Engineer: What surface of the target does the binder cover?

Analyst: The target is a bacterial rRNA small subunit methyltransferase F RNA-binding PUA-like domain-containing protein, possibly just one domain of it. The covered surface spans strands, loops and a helix, mixing positively charged side chains with aromatic, aliphatic and acidic ones. A 94-residue minibinder lies across it, mainly using its fourth helix. All structures and binding effects here are computed and would need confirming by experiment.

Engineer: Here is the target sequence: MPVSPELRQQIIDFYAQQFGIPESFLDGLLIETNKEEVWGATGSLLPGIYSARAVGLRICRNFHGGFKPTSVFLAALGPLVSRSRIDVELDDLRSLLMGQRIAYSGSEAGYVALVYQGDILGCGRCHDGKLHALIPTGRRRELLEILAPHL

And the starting binder: SKKREAFEILGKTAEQMIDALREKGADQKYINIAIKIRDKARNAKGYSKKEMEEIERDFNDLKNLLMREDYRMFLVVDDYFQDAQMVVDDYNSL

A model of the two together, with the target as the first chain:
């Protein structure tokens, strides 16, 4: 179900303000909702061209008066994310992926992009002097296997 | 109040969990537990720390039960458990 123009603009503004995503990038997305889930796709706006990236992707969830970004969309945005990036070192990354909250004294607040060696791994949250990961548990387990102790 | 809002959000989060569990055909016993959590959050009287601790334990108990007995179903509702913990953490910061 297509979002209202008002909700569409709120989503565009959220990503622009929180993550520095150019509004022009999101102008090309077909944005639809299913309950609290918000989906984006490029396929219907690029006639005759449907890449693997044209398949629908959850971009955020409408979370109780706000938007909770998905880890998969932040990773897909990649270099376009120019704000709210936190570079984490391996030990902190392991702690976050294990579900621990770690001390955070930096200036970022709210939802953030967790970056490891230049790559966005997913969403995190800075709150009350702490950082924690919002990466889905299954993905966290996969990442921990990739980063296993032999590293 | 901010405390009342937290309990309202937990109730809505449990409702979202119920809906997702039903849609994916989860065993009714898990759905019944989620219903009890929703009702406890909605029926909170004083929005107290003790009430919040009980609801947090109930969410964690259901999470651990699903992880042990039906991991695929746990993955369906993983986001809602994360949401709930975020609300609990915010409440504890008040």
């Amino acid at each position: 179900m297509p979002v209202s123009p008002e909700l569409r603009q709120q989503i565009i503004d959220f990503y622009a303000q929180q993550f520095g995503i150019p509004e022009s990038f999101l102008d090309g997305l077909l944005i639809e909702t299913n309950k609290e889930e918000v989906w984006g796709a490029t396929g219907s706006l690029l006639p005759g061209i449907y890449s693997a990236r044209a398949v629908g992707l959850r971009i955020c969830r409408n979370f109780h008066g706000g938007f909770k970004p998905t880890s998969v969309f932040l990773a897909a945005l990649g270099p376009l994310v120019s704000r709210s990036r936190i570079d984490v070192e391996l030990d902190d990354l392991r702690s976050l992926l294990m579900g621990q909250r770690i001390a955070y004294s930096g200036s970022e607040a709210g939802y953030v992009a967790l970056v490891y060696q230049g790559d966005i791994l997913g969403c995190g949250r800075c709150h009350d002097g702490k950082l924690h990961a919002l990466i889905p548990t299954g993905r966290r387990r996969e990442l921990l296997e990739i980063l296993a102790p032999h590293l | 109040s901010k405390k009342r809002e937290a309990f309202e959000i937990l109730g809505k989060t449990a409702e979202q969990m119920i809906d997702a569990l039903r849609e994916k055909g989860a065993d009714q016993k898990y759905i019944n537990i989620a219903i009890k959590i929703r009702d406890k959050a909605r029926n909170a009287k004083g929005y107290s720390k003790k009430e919040m601790e009980e609801i947090e334990r109930d969410f964690n108990d259901l999470k651990n039960l699903l992880m042990r007995e039906d991991y695929r179903m746990f993955l369906v509702v993983d986001d809602y458990f994360q949401d709930a913990q975020m609300v609990v953490d915010d409440y504890n910061s008040l």

Each variant is compared with its parent, the best design so far. What does F74W do in the binder's fourth helix?

Analyst: It is predicted to bind more weakly. Binder F74 rests against target T137, whereas tryptophan only grazes it. The larger ring may fit this spot poorly, and new contacts from the binder's first helix do not make up the difference.

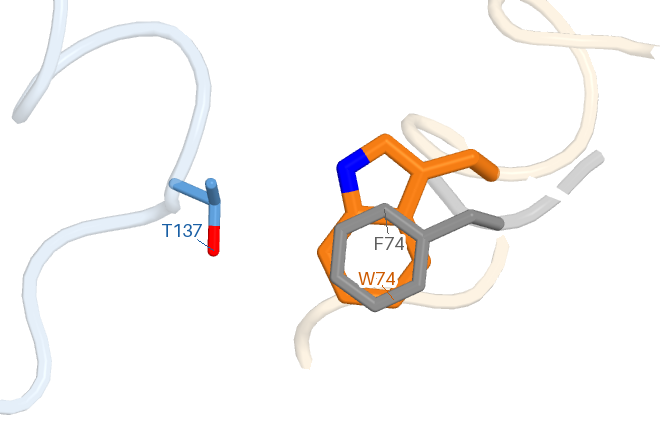
Binder change F74W beside target T137, with the old side chain gray, the new one orange and target residues blue. The close-ups each come from a single predicted structure, whose polar contacts are dashed; the discussion ignores those that don't recur across predictions.

Engineer: What about D90A, farther along that helix?

Analyst: Predicted binding is much weaker. Binder D90 forms a salt bridge with target R125 and a hydrogen bond with target H127. Alanine can make neither, which may be why the binder can no longer be placed reliably on the target.

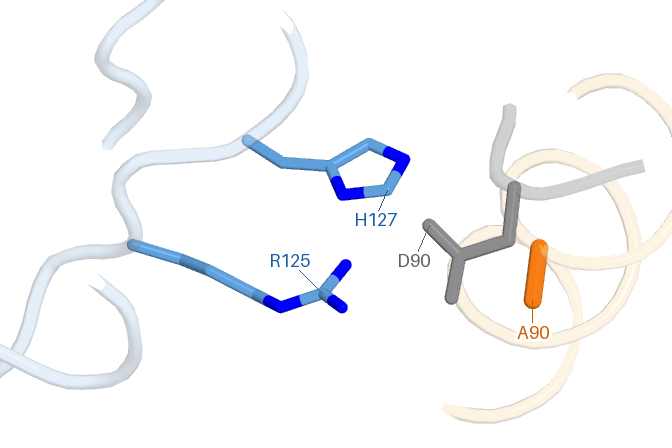
Binder change D90A with target R125 and H127.

Engineer: And D90L at the same position?

Analyst: The predicted effect is again strongly negative, and the binding arrangement is uncertain. Leucine is close to aspartate in size but has no charge or hydrogen-bonding group. Together with alanine, it suggests that bulk cannot substitute for the carboxylate facing target R125 and H127.

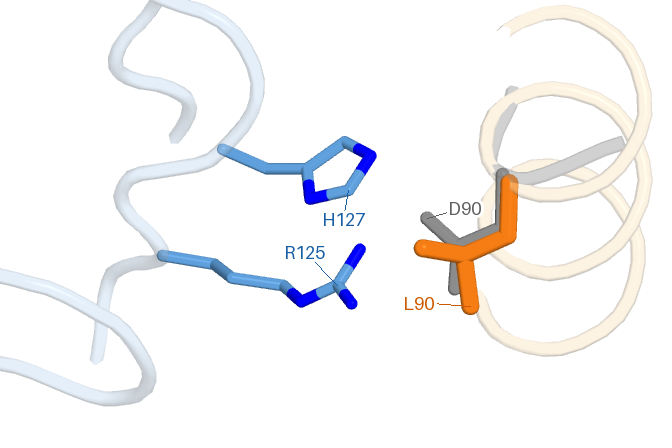
Binder change D90L, laid onto the parent's pose, with target R125 and H127.

Engineer: How does S93R fare, near the binder's C terminus?

Analyst: The modelled interaction gets weaker. Binder S93 hydrogen bonds to target D128. Arginine still touches that aspartate, but loses the hydrogen bond and brings its positive charge near target R101, so repulsion may add to the cost.

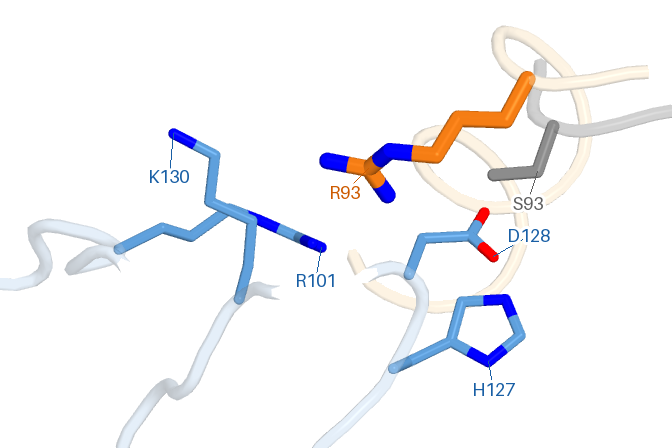
Binder change S93R among target R101, H127, D128 and K130.

Engineer: What happens with Y71I, early in the fourth helix?

Analyst: This variant is predicted to bind more weakly. Binder Y71 lies against target R141 and hydrogen bonds to it. Isoleucine keeps no lasting contact with the target, probably because it lacks both the ring's reach and the hydroxyl.

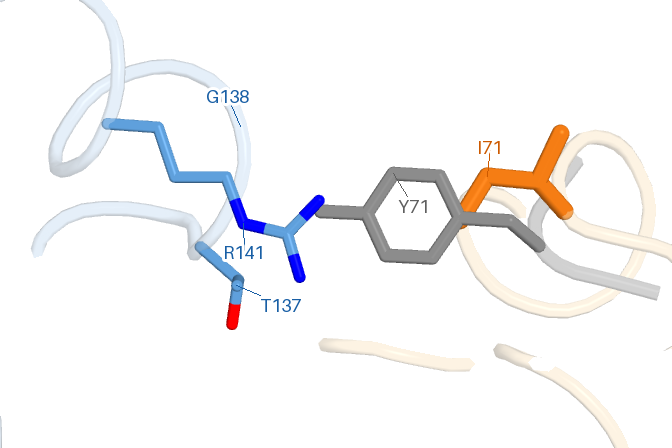
Binder change Y71I near target T137, G138 and R141.

Engineer: And D83G, in the middle of that helix?

Analyst: Predicted binding is far weaker. Binder D83 makes salt bridges with target R61 and K68 while touching target F63. With glycine, no dependable binding arrangement emerges. Losing those charge pairs is a likely cause, though glycine may also loosen the helix.

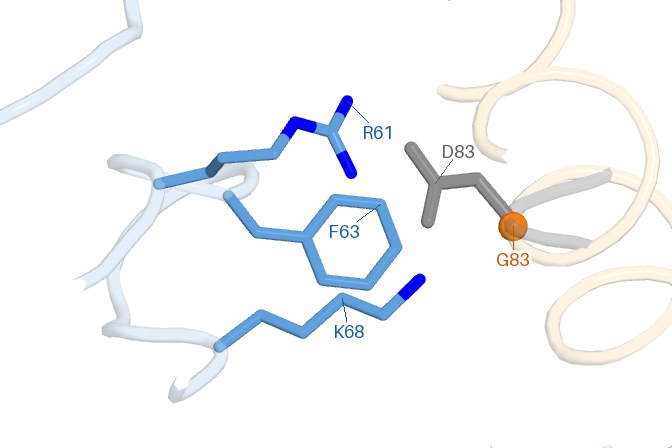
Binder change D83G, laid onto the parent's pose, with target R61, F63 and K68.

Engineer: What does D78S do?

Analyst: The modelled interaction gets much weaker. From the fourth helix, binder D78 hydrogen bonds to both the backbone and the side chain of target T137. The serine variant's placement is uncertain, but a short, neutral side chain plausibly cannot reproduce that grip.

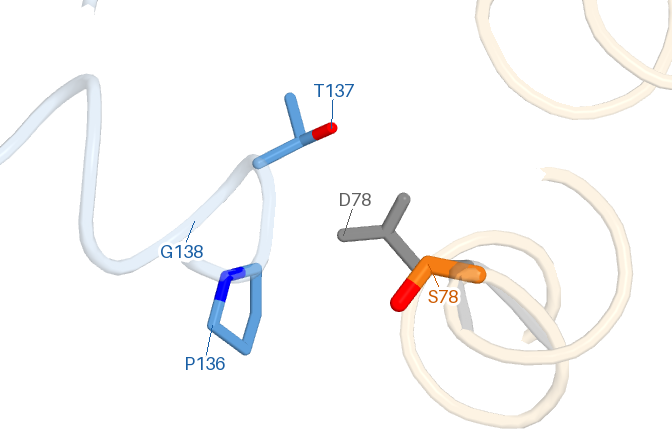
Binder change D78S beside target P136, T137 and G138.

Engineer: How about L75T, Y80E and S93R together?

Analyst: The predicted effect is strongly negative. Along the parent's fourth helix, L75 brushes target G138, Y80 hydrogen bonds to target E36 and leans on target R61, and S93 hydrogen bonds to target D128. The variant has no trustworthy docked position. Glutamate might repel target E36, and S93R is already unfavorable alone, but the larger loss cannot be assigned to one change.

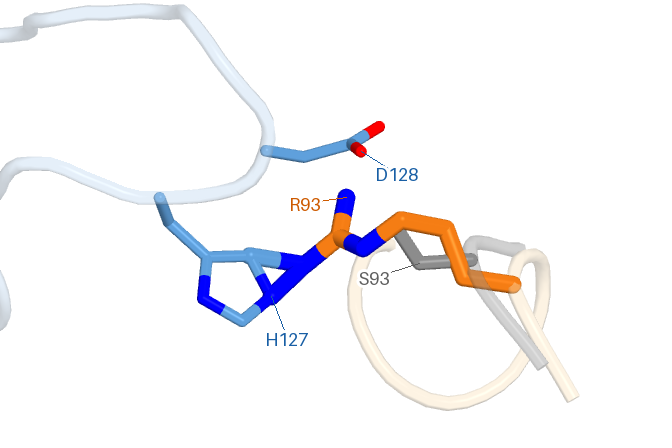
Binder change S93R, from the combined variant, with target H127 and D128.

Engineer: And D83F, D89W and D90E, all on the fourth helix?

Analyst: That combination is predicted to bind much more weakly. Binder F83 still touches target F63 but gives up the salt bridges to R61 and K68. Binder W89 lies against target R101 and H132, without the former salt bridge to R101. Binder E90 keeps the bridge to target R125 but loses the hydrogen bond to H127. Reduced charge pairing probably matters, although the individual effects cannot be separated.

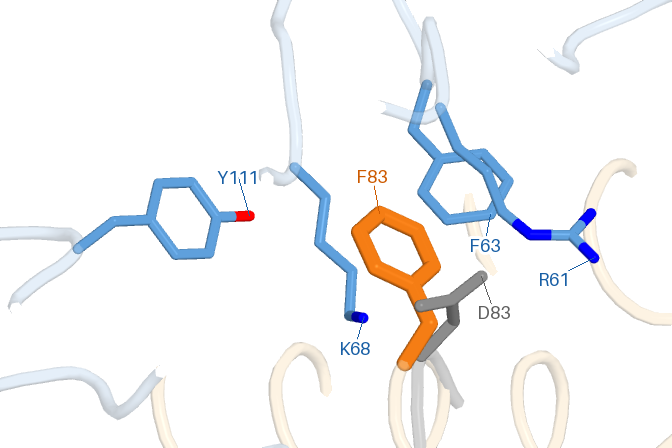
Binder change D83F, from the combined variant, with target R61, F63, K68 and Y111.

Engineer: What happens with D78E?

Analyst: It is predicted to bind more tightly, and becomes the parent. Binder E78 keeps the hydrogen bonds to target T137 and also reaches target P136. Nearby, binder D79 gains a salt bridge to target R61, and binder Q82 shifts its hydrogen bond from the backbone of target I135 to target K68. Set beside the serine result, this suggests that the site favors a carboxylate and suits a longer reach.

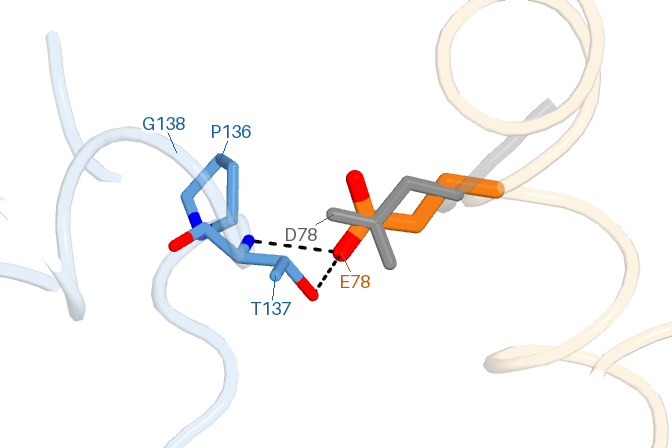
Binder change D78E beside target P136, T137 and G138.

Engineer: With E78 carried forward, what does Y80I do?

Analyst: Predicted binding is weaker. Binder Y80 touches and hydrogen bonds to target E36, while isoleucine merely skims target R61. The salt bridge from binder D79 to target R61 also disappears. A short, branched side chain seems ill suited to this polar patch.

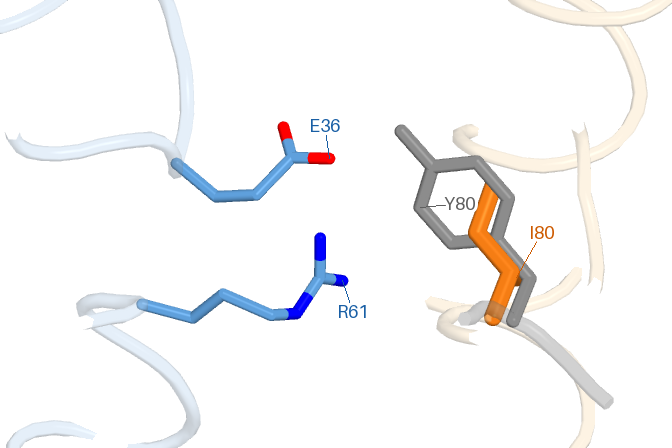
Binder change Y80I with target E36 and R61.

Engineer: And L62F, in the third helix?

Analyst: Predicted binding is essentially unchanged, so the parent stays. Neither leucine nor phenylalanine makes sustained contact with the target from here. Binder V87 picks up a contact with target F63, without evident benefit.

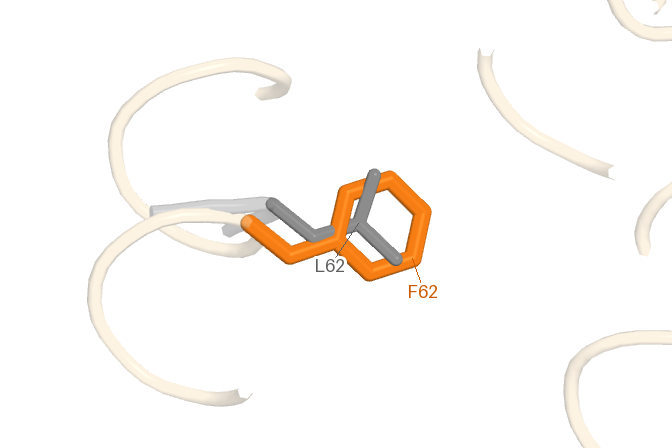
Binder change L62F, with no target residue close enough to be drawn.

Engineer: How does E23Y fare, in the first helix?

Analyst: The modelled interaction gets far weaker. In this parent, binder E23 forms a salt bridge with target K35. Tyrosine loses it and makes only glancing contact with target R53, suggesting that charge pairing matters outside the main binding helix too.

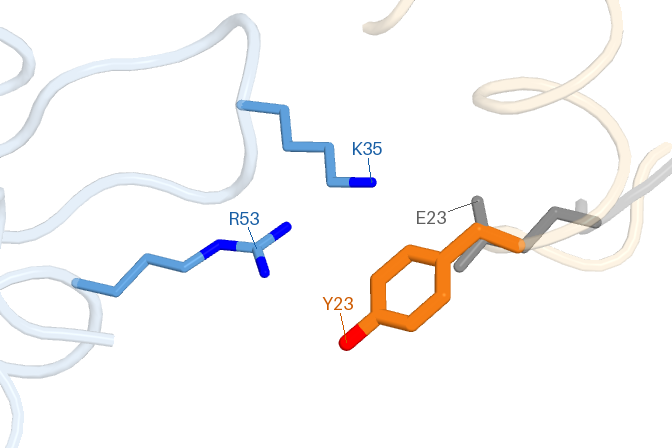
Binder change E23Y with target K35 and R53.

Engineer: What about D89S, back on the fourth helix?

Analyst: The predicted effect is negative. Binder D89 pairs with the positive charge of target R101, whereas serine scarcely reaches that arginine or target H127. The missing salt bridge is the likely cost, despite contacts gained elsewhere.

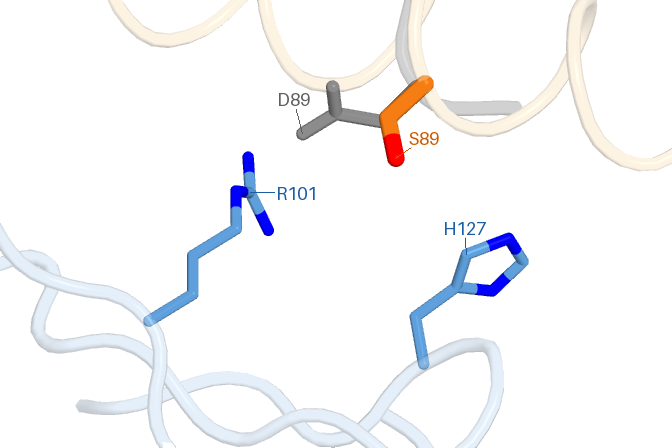
Binder change D89S with target R101 and H127.

Engineer: What comes of K3R, A20V and M86I together?

Analyst: Predicted binding is stronger, and all three carry forward. Binder positions 3 and 20, in the first helix, have no persistent target contact before or after. In the fourth helix, M86 lies against target K68, Y111 and R125, while I86 sits against target F63, R125 and L134. Isoleucine may suit those hydrophobic neighbors better, but no variant isolates it, and the other changes could act through the binder's fold.

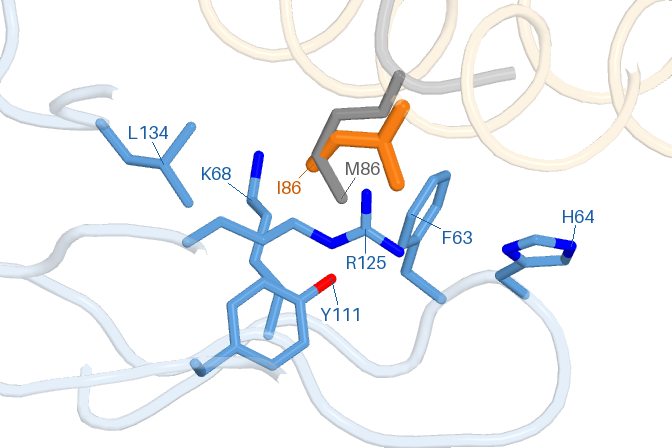
Binder change M86I, from the combined variant, among target F63, H64, K68, Y111, R125 and L134.

Engineer: And T13E, in the first helix?

Analyst: The predicted effect is positive, making this the new parent. Binder T13 has no stable partner on the target, but glutamate forms a salt bridge with target R61, and binder D19 gains one with target K35. These apparently outweigh the drawbacks: binder E13 and D83 now sit near the like charge of target E36, and binder Y80 loses its hold on that residue.

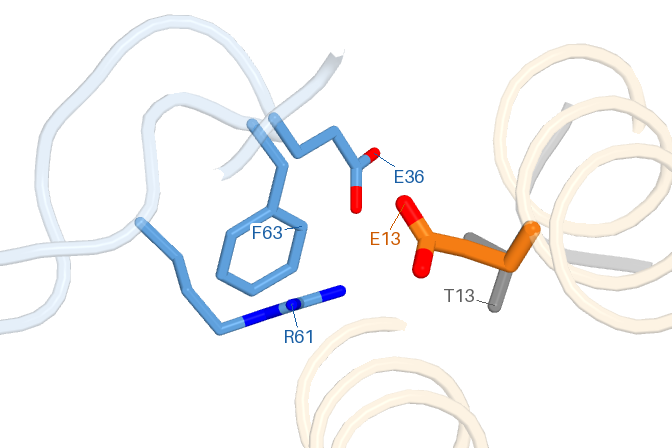
Binder change T13E with target E36, R61 and F63.

Engineer: What does Q82M do, in the fourth helix?

Analyst: It is predicted to bind more weakly. Binder Q82 hydrogen bonds to target K68 and the backbone of target L134. Methionine preserves the packing against L134 but makes neither bond, and binder D79 loses its salt bridge to target R61. Glutamine's polar tip appears useful even beside a hydrophobic residue.

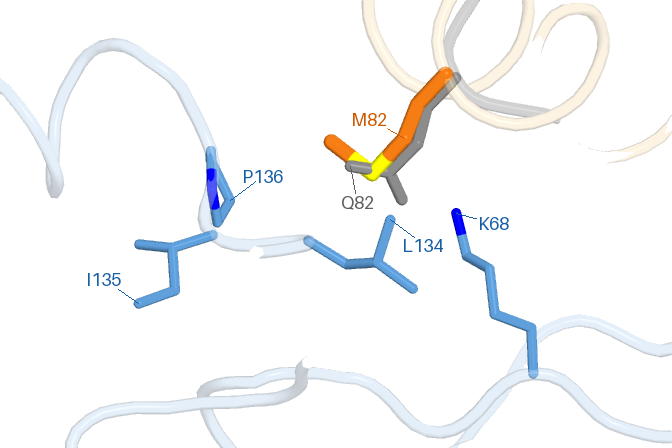
Binder change Q82M with target K68, L134, I135 and P136.

Engineer: Which design is best overall?

Analyst: The one carrying K3R, T13E, A20V, D78E and M86I. It is predicted to bind much more tightly than the starting binder, with a confidently modelled interface. Its sequence is: SKRREAFEILGKEAEQMIDVLREKGADQKYINIAIKIRDKARNAKGYSKKEMEEIERDFNDLKNLLMREDYRMFLVVEDYFQDAQIVVDDYNSL

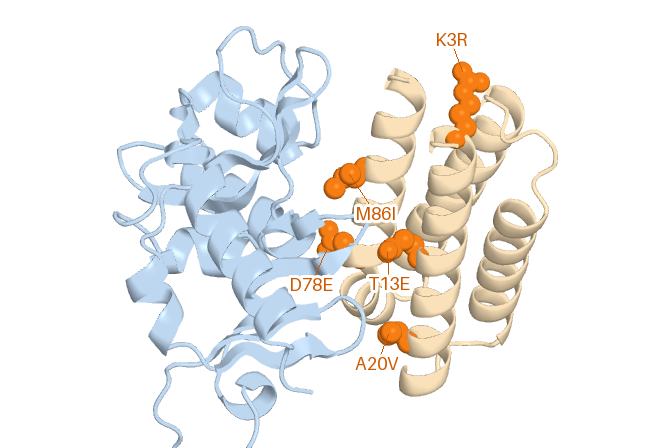
The whole final complex, with the target pale blue, the binder pale orange and side chains that differ from the start as orange spheres.

Engineer: So what does this target want from a binder?

Analyst: The predictions favor an acidic helix matched to the target's basic residues. Binder D79 faces target R58 and R61, binder D83 faces target R61 and K68, binder D89 faces target R101, and binder D90 faces target R125. At binder position 78, they favor a carboxylate holding target T137, with glutamate ahead of aspartate. On the first helix, they favor E13 reaching target R61, and keeping E23, although D19 is the partner of target K35 in the final model.

Among those charges, the preferred binder has Y71 against target R141, F74 against target T137, tyrosine at position 80, and Q82 hydrogen bonding to target K68 and L134. Binder I86 covers the patch around target F63, Y111 and L134, though its support comes only from a combined change.

The predictions argue against replacing the interface carboxylates with neutral side chains, whether small or bulky, or trading hydrogen-bonding residues for purely hydrophobic ones. They also disfavor enlarging the ring at binder position 74 and placing arginine at binder position 93, close to target R101.